# Interface substitutions in an antibody Fv designed against a DUF4258 protein

The surface covered by the starting Fv centred on a threonine- and phenylalanine-bearing loop of the target, a DUF4258 domain-containing protein from Eubacteriales. It extended over neighbouring strands, the edge of a helix and the N-terminus. All structures and binding effects described here came from computation rather than experiment.

Target sequence: MNELTLEQIISLATNTANIVMSAHANKQCLKREINAEDILETLLKGSIIEQYPTDFPFPSCLMLGFTSKHKPMHVCCAIGDNKLWIITAYYPTEEKWESDYKTRKAVKNNDLFIL

Starting Fv: VH: QVQLQESGPGLVKPSQTLSLTCSFSGFSLDTDMVQLGWIRQPSGKGLEWLAYINWMGSKGYNPSLKSRLTISKDTSKNQVSLKITSVTAADTAVYFCARKEPGVTDYWGQGTLVTVSS VL: DIQMTQSTSSLSASVGDRVTITCRASQRVGNQLAWYQQKPGKAVKLLIYYASRLASGVPSRFSGSGSGTDYTLTISSLQQEDFATYFCQQLYSNPLTFGQGTKLEIK

Structure prediction before any mutation:
């Protein structure tokens, strides 16, 4: 199946040479003041909260972890070409997430024009 | 507010290239973790996914149509475009722009009818 | 490719009825399943995502259930505005695929 496992993520993340930060992820982490140690902690000790098996070019997942200051953090990562790709990272907000930071709040439904 | 607006030629002759544009607002296809793409519905028939492009520029195509499809984005104009080459009457459909957040397709455009006249 | 089958193409019902629309996947899709409502002259509307989560602004009479390969959309007490065509979609594997649709008509 196209779903990622914690075993796969941890196996790659234990050698940081396997971890690739996308240019997008680098920009976002600098902007959001997210450091590499917190990302690595999330990859090694976090949990998978969502799977994105139809992402391109590789399937991806969303992980929940906590920084050294106990702040919740989300890391989106993908596995492909024997690398663990960091797609983005951010601090989730209660605007979009329930207080457990792993359950999405209901999607706002805007009416769409019909054919 | 998320808005999607399709535009297209209305009428295309067989063997030509069909070009569609989706203009969007209310989100960023550079910084928001979303995909934007195309779904079509031939008259009286079901929905068919065509292509998506994501925030990093990665592309996904329906394999049955891949050789004829090209999706692209211009984030400076907030637009996503689709081209379908070598059209036939089978390509006559309403074409929808649609946004996919991870795990859900949450917004659709109104659709634009394209007729391939033989 | 994952085929999504809505075995009933058309269903007749009356206001107040409990209506169940089914969708079967050719292989497991887990919670990567959504339901949509399409009305003539109106925009396509998301009803249910992650198989069972109600989209914001959708009336509580709509519910979704199922896992694995068999999924249902239920309308607990049909209203006049619910006469429409309903599609399921799997988001588990590319290519993304839809059911053929079930048209809900006034009896």
């Amino acid at each position: 199946m196209n779903e990622l496992t914690l075993e796969q993520i941890i196996s790659l993340a234990t050698n940081t040479a396997n971890i690739v930060m996308s240019a997008h992820a680098n920009k976002q982490c600098l902007k959001r003041e997210i450091n590499a140690e917190d990302i690595l902690e999330t990859l090694l000790k976090g949990s998978i909260i969502e799977q994105y098996p139809t992402d391109f070019p590789f399937p991806s997942c969303l992980m929940l972890g906590f920084t050294s200051k106990h702040k919740p953090m989300h890391v989106c990562c993908a596995i492909g070409d024997n690398k663990l790709w960091i797609i983005t990272a951010y601090y989730p907000t209660e605007e979009k997430w329930e207080s457990d930071y792993k359950t999405r709040k209901a999607v706002k439904n805007n009416d769409l024009f019909i054919l | 507010q998320v808005q999607l607006q399709e535009s297209g030629p209305g009428l295309v002759k067989p063997s030509q290239t069909l070009s569609l544009t989706c203009s969007f607002s209310g989100f960023s296809l550079d910084t928001d973790m979303v995909q934007l793409g195309w779904i079509r519905q031939p008259s009286g028939k079901g929905l068919e996914w065509l292509a998506y492009i994501n925030w990093m520029g990665s592309k996904g195509y329906n394999p049955s149509l891949k050789s004829r499809l090209t999706i692209s984005k211009d984030t400076s104009k907030n637009q996503v475009s689709l081209k379908i080459t070598s059209v036939t009457a089978a390509d006559t459909a309403v074409y929808f722009c649609a946004r996919k957040e991870p795990g859900v397709t949450d917004y659709w455009g109104q659709g634009t009818l394209v007729t391939v006249s033989s | 490719d994952i085929q999504m089958t809505q075995s009933t193409s058309s269903l007749s019902a009356s206001v107040g009825d409990r209506v169940t629309i089914t969708c079967r996947a050719s292989q497991r899709v887990g919670n990567q399943l959504a339901w949509y409502q399409q009305k003539p002259g109106k925009a396509v509307k998301l009803l249910i995502y992650y198989a069972s989560r109600l989209a914001s602004g959708v009336p509580s009479r709509f519910s979704g259930s199922g896992s694995g390969t068999d999924y249902t959309l239920t309308i607990s007490s049909l209203q006049q505005e619910d006469f429409a065509t309903y599609f399921c979609q799997q988001l588990y594997s590319n290519p993304l695929t839809f059911g053929q649709g079930t048209k809900l008509e006034i009896k």

Binder residues are labelled HC (heavy chain) or LC (light chain) and numbered sequentially along each chain. Each design was made from, and compared with, the running best, initially the starting Fv.

## Light-chain contacts and the edge of CDR-H3

Design 1 combined HC Y107G in CDR-H3 with LC Y92D in CDR-L3. The HC tyrosine had grazed target N110, and the LC tyrosine had packed against target E3. The pair was predicted to be deleterious. No reliable pose emerged, so new contacts could not be assigned. An aspartate near target E3 may have been repelled, while glycine may have loosened CDR-H3.

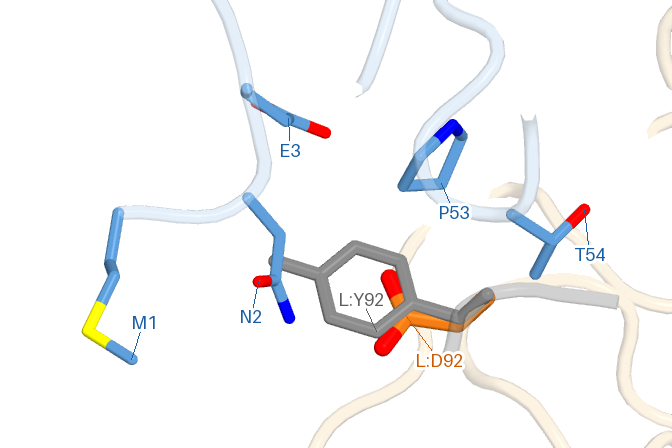
LC Y92D near target M1, N2, E3, P53 and T54, with the old side chain in gray, the new one in orange and target residues in blue. The close-ups each come from a single predicted structure, whose polar contacts are dashed; the text counts only contacts that most of the models share.

Design 2 carried HC D30W, LC Y50W and LC N94T. HC D30 in CDR-H1 had lightly touched target H24, and LC Y50 in CDR-L2 had hydrogen-bonded to target E50. LC N94 had bonded to the backbone of target T54 and rested against T54 and F56. The design was predicted to bind worse, and its placement was uncertain. Both LC replacements could still donate hydrogen bonds, but perhaps not with the required geometry.

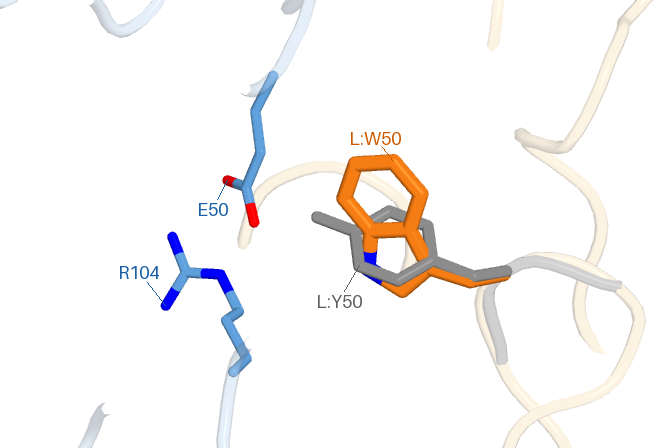
LC Y50W, laid onto the earlier design's pose, with target E50 and R104.

Design 3 introduced LC Q32M, LC Y50N and LC Y92H. LC Q32 in CDR-L1 had hydrogen-bonded to the backbone of target Q51 and packed against P53, while the tyrosines had met target E50 and E3, respectively. The predicted effect was negative, with no dependable model of the complex. Methionine probably could not replace the glutamine's hydrogen bond, and asparagine may have been too short to reach target E50.

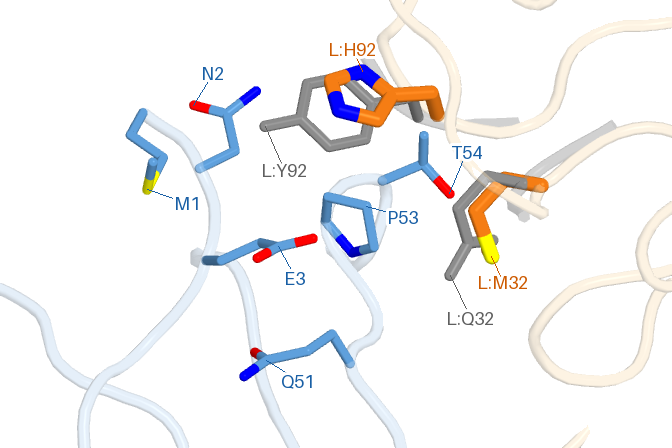
LC Y92H and LC Q32M with target E3, Q51, P53 and their neighbours.

Design 4 joined HC K100Q and HC V104D in CDR-H3 with the framework substitution LC Y49L. HC K100 had hydrogen-bonded to target T54, HC V104 had lacked a consistent partner, and LC Y49 had brushed target R104. These substitutions were expected to hurt. The pose was unresolved, but disturbing the bond to target T54 and making CDR-H3 more negative were both plausible costs.

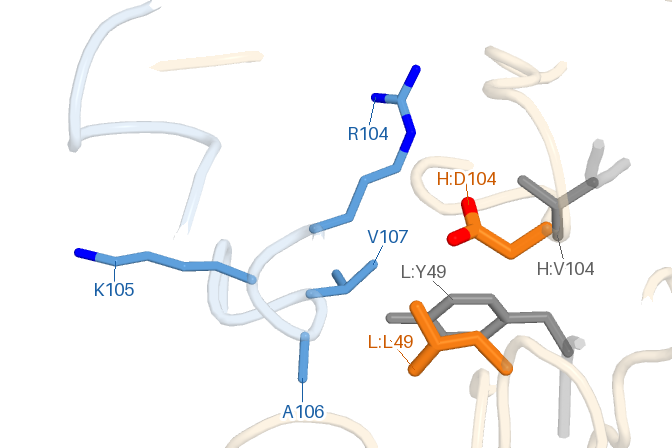
LC Y49L and HC V104D with target R104, K105, A106 and V107.

## The heavy-chain rim and the target's central loop

In design 5, HC T31L altered a CDR-H1 residue that had grazed target H24 and Q28, and HC S58T altered a CDR-H2 residue that had grazed target F56 and P57. Binding was predicted to be worse, and the Fv could not be placed with confidence. Such faint original contacts did not explain the result.

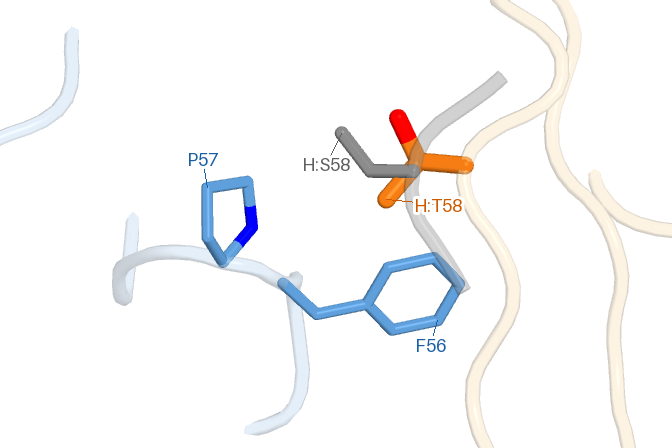
HC S58T beside target F56 and P57.

Design 6 paired HC T31I, at the same site near target H24 and Q28, with HC M56F, where methionine had made marginal contact with target S22 and I87. The combination was predicted to be deleterious and gave no trustworthy pose. These rim positions may have been poorly suited to branched or rigid hydrophobic groups, although neither substitution was examined alone.

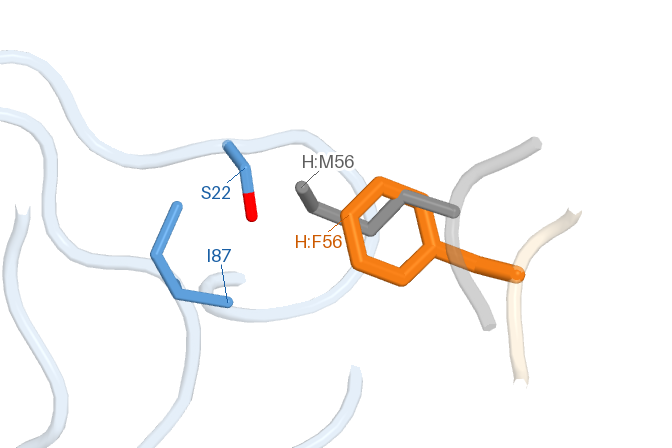
HC M56F beside target S22 and I87.

Design 7 comprised LC Q32V and LC L96S. The glutamine had engaged target Q51 and P53, and the CDR-L3 leucine had lain against target T54. The predicted effect was negative. The binding mode remained unclear, but valine had no side-chain donor for the target backbone, and serine probably covered less of target T54.

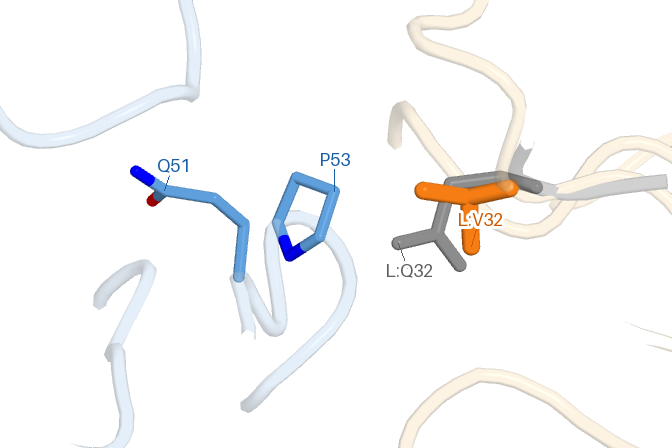
LC Q32V beside target Q51 and P53.

Design 8 replaced two serines through HC S58R and LC S93N. The first had lightly contacted target F56 and P57, and the second target N2 and T54. Together the substitutions were expected to hurt. With no well-defined pose and only slight original contacts, the cause remained open.

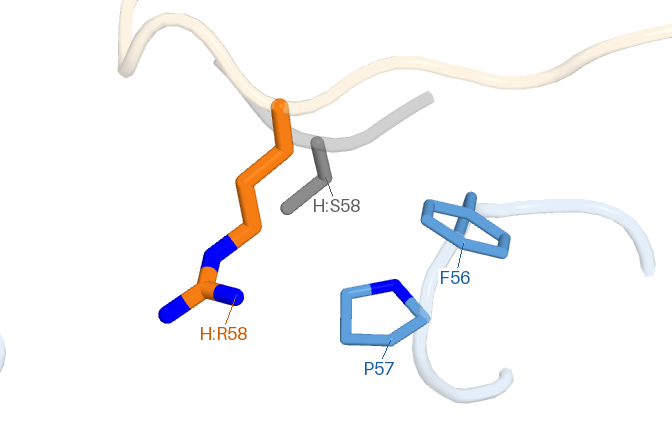
HC S58R with target F56 and P57.

## CDR-H2, the CDR3 loops and their target partners

Design 9 combined HC W55H and HC M56E in CDR-H2 with HC P102A in CDR-H3. The tryptophan had packed against target H24 and I87, the methionine had brushed target S22 and I87, and the proline had rested on target Y52. This design was predicted to bind far better and became the running best.

The pose shifted. HC H55 retained target H24 and HC E56 still grazed target S22, but neither reached I87, while HC A102 stayed on target Y52. Elsewhere, HC K100 gained a hydrogen bond to the backbone of target T54, and HC V104 and HC D106 packed against L112 in the target's C-terminal tail. A smaller ring in CDR-H2 or release of the proline's backbone constraint may have let the Fv settle differently, but no single substitution could be credited.

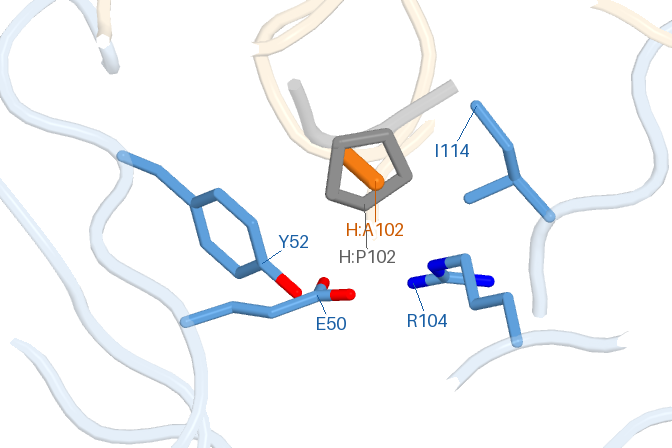
HC P102A with target E50, Y52, R104 and I114.

Design 10 added LC L91S and LC S93N in CDR-L3. In the running best, LC L91 had only skimmed target P53 and T54, and LC S93 had hydrogen-bonded to target N2. The pair was predicted to be beneficial and was carried forward.

LC S91 hydrogen-bonded to target T54 through its own backbone, and LC N93 preserved the bond to target N2, although HC D106 no longer packed against target L112. The smaller side chain at LC 91 may have let the main chain approach the target loop. LC S93N had also appeared in design 8, with a different partner and background, so its own contribution was uncertain.

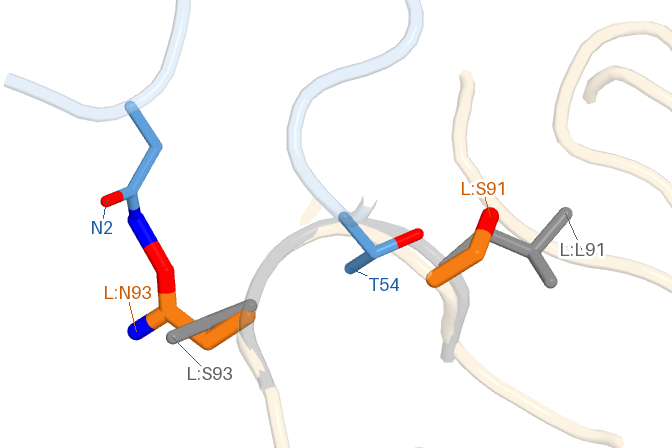
LC S93N and LC L91S with target N2 and T54.

Design 11 introduced HC G60A and HC E101L. The CDR-H2 glycine had scarcely reached target F56, while the CDR-H3 glutamate had packed against target F113 and hydrogen-bonded to the backbone of I114. The substitutions were expected to help, and this design became the running best.

HC A60 now packed against target F56, and HC L101 against target L112 and F113. HC M33 exchanged packing with target H24 for Y52, and LC Y49 settled against target R104. Better nonpolar coverage, from a methyl group beside an aromatic ring and a leucine beside the hydrophobic tail, plausibly outweighed the lost hydrogen bond.

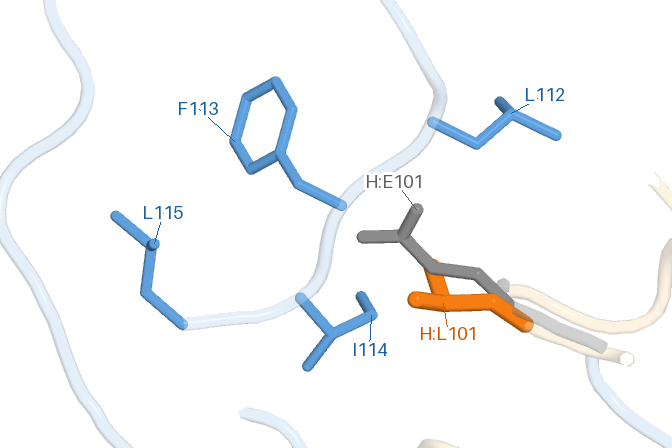
HC E101L with target L112, F113, I114 and L115.

## Around target F56 and L112

Design 12 carried HC S58Q and LC A55Q. HC S58 had by then packed against target F56, whereas LC A55 in CDR-L2 had made no stable contact. The pair was predicted to be neutral and was not retained. HC Q58 reached target F56 and P57, LC Q55 grazed target L112, and LC R28 formed a salt bridge with target E3. HC M33 regained target H24 but lost its packing with Y52 and C76, which may have offset the gains.

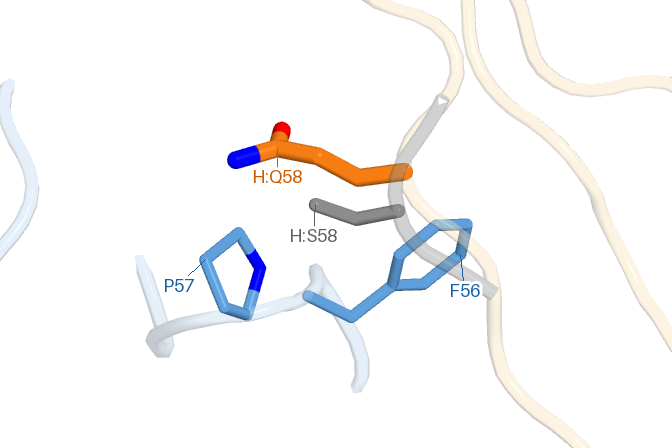
HC S58Q beside target F56 and P57.

In design 13, HC I53V and HC R99I replaced residues that had lightly touched target F56 and L112, respectively. Predicted binding was essentially unchanged, and design 11 remained the running best. HC V53 still grazed target F56, while HC I99 and HC V2 packed against target L112. HC M33 added packing with target T88, and HC E56 a hydrogen bond to target S22. The contacts did not explain why these additions brought no benefit.

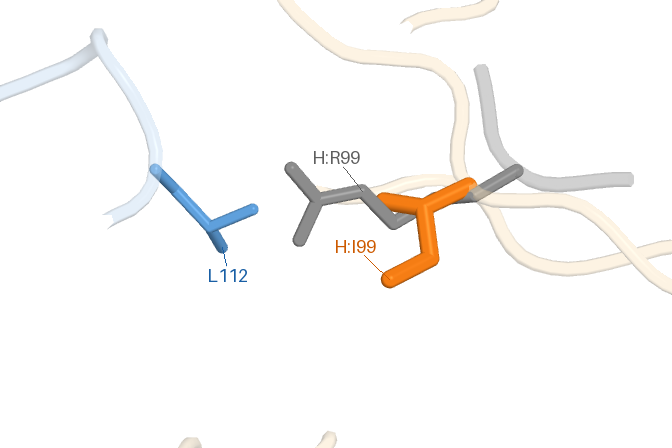
HC R99I beside target L112.

## Along the target's Q51–F56 segment

Design 14 combined HC N54W and LC Q32Y. HC N54 in CDR-H2 had both packed against target F56 and hydrogen-bonded to its backbone. LC Q32 had bonded to the backbone of target Q51 while resting on P53. The predicted effect was strongly negative.

In a shifted pose, HC W54 lay against target I87, and LC Y32 hydrogen-bonded to target E3 and packed against E3, Q51 and P53. Both original bonds to the target backbone were gone. HC Q35 and HC Y52 also lost their packing with target F56, as did LC Y49 with target R104. The large rings probably displaced the Fv from a fit that the amides had supported.

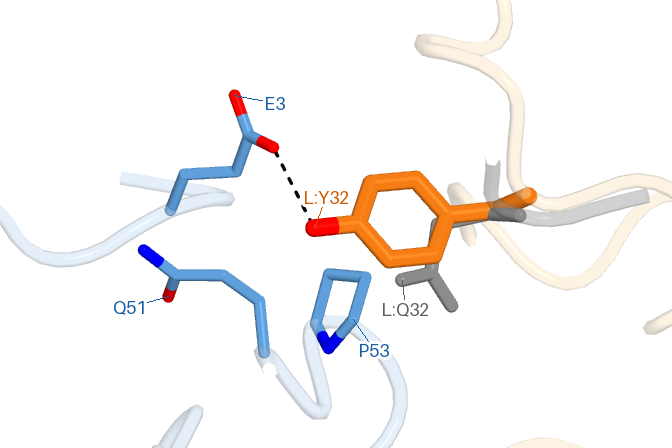
LC Q32Y with target E3, Q51 and P53.

Design 15 altered CDR-H3 through HC L101I and HC G103D. The leucine had packed against target L112 and F113, and the glycine had brushed target Y52. The design was predicted to bind far worse and yielded no credible pose. Aspartate may not have fitted the space or backbone shape available to glycine, or the β-branched isoleucine may have disturbed packing against the tail.

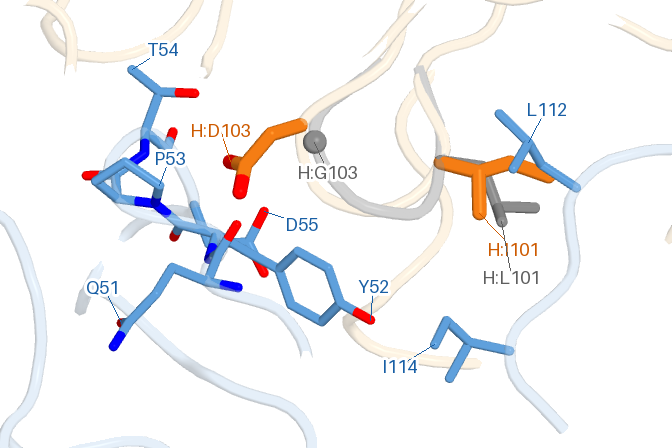
HC G103D and HC L101I, laid onto the earlier design's pose, with target Q51–D55, L112 and I114.

Design 16 comprised HC D106E, LC Q32I and LC Y92L. The aspartate had grazed target L112, the glutamine had engaged target Q51 and P53, and the tyrosine had lain against target E3. The set was predicted to be strongly deleterious, with no reliable placement. Loss of the glutamine's hydrogen bond was again a plausible contributor, as was removal of the aromatic ring.

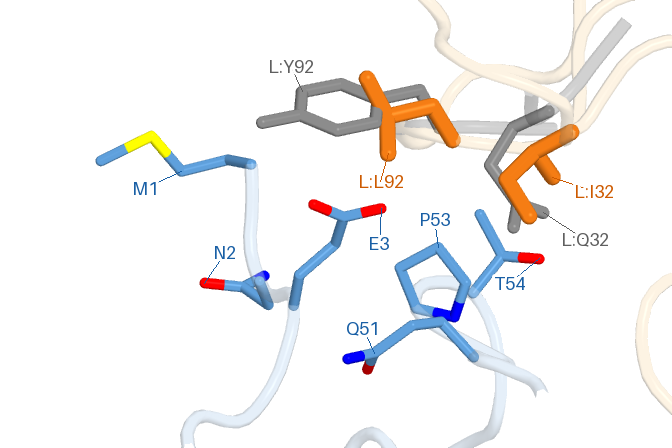
LC Y92L and LC Q32I with target E3, Q51, P53 and their neighbours.

## The interface as a whole

Design 11 was the overall best and was predicted to bind far better than the starting Fv, with a confidently modelled interface. It carried HC W55H, M56E, G60A, E101L and P102A, together with LC L91S and S93N.

Final Fv: VH: QVQLQESGPGLVKPSQTLSLTCSFSGFSLDTDMVQLGWIRQPSGKGLEWLAYINHEGSKAYNPSLKSRLTISKDTSKNQVSLKITSVTAADTAVYFCARKLAGVTDYWGQGTLVTVSS VL: DIQMTQSTSSLSASVGDRVTITCRASQRVGNQLAWYQQKPGKAVKLLIYYASRLASGVPSRFSGSGSGTDYTLTISSLQQEDFATYFCQQSYNNPLTFGQGTKLEIK

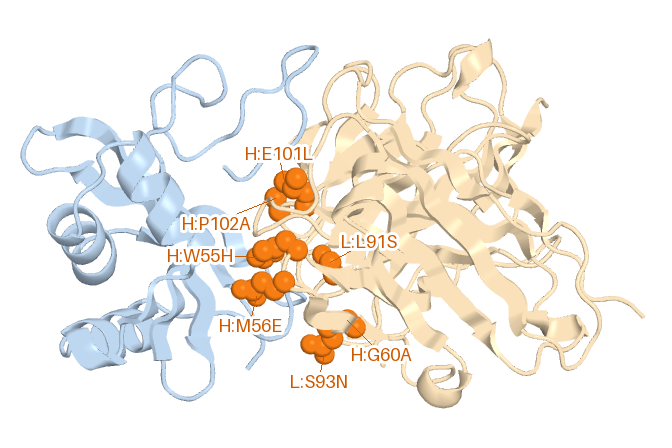
The whole final complex, with the target in pale blue, the binder in pale orange and side chains that differ from the start as orange spheres.

The predictions favored a binder that met the target's E50–F56 stretch with well-placed polar groups. Amides at LC Q32, LC N94 and HC N54 bonded to its backbone, HC K100 and the main chain of LC S91 held target T54, and HC Q35 and LC Y50 engaged target D55 and E50, respectively. Packing surrounded this core, with HC Y52 and a small HC A60 against target F56, HC M33 across the strands, LC L96 on target T54 and LC Y92 on target E3. The hydrophobic end of the tail suited aliphatic residues at HC 101 and HC 104, while HC Y107 and LC S56 hydrogen-bonded to the stretch preceding it.

The predictions disfavored every design that replaced LC Q32, LC Y50 or LC Y92, as well as those placing tryptophan at HC 54, aspartate at HC 103 or a branched hydrophobic residue at HC 31, although none of these substitutions was isolated. Extra contacts alone were not enough. The favored combination kept the central hydrogen bonds, used smaller residues at HC 55, HC 102 and LC 91, and offered nonpolar surface to target F56, L112 and F113.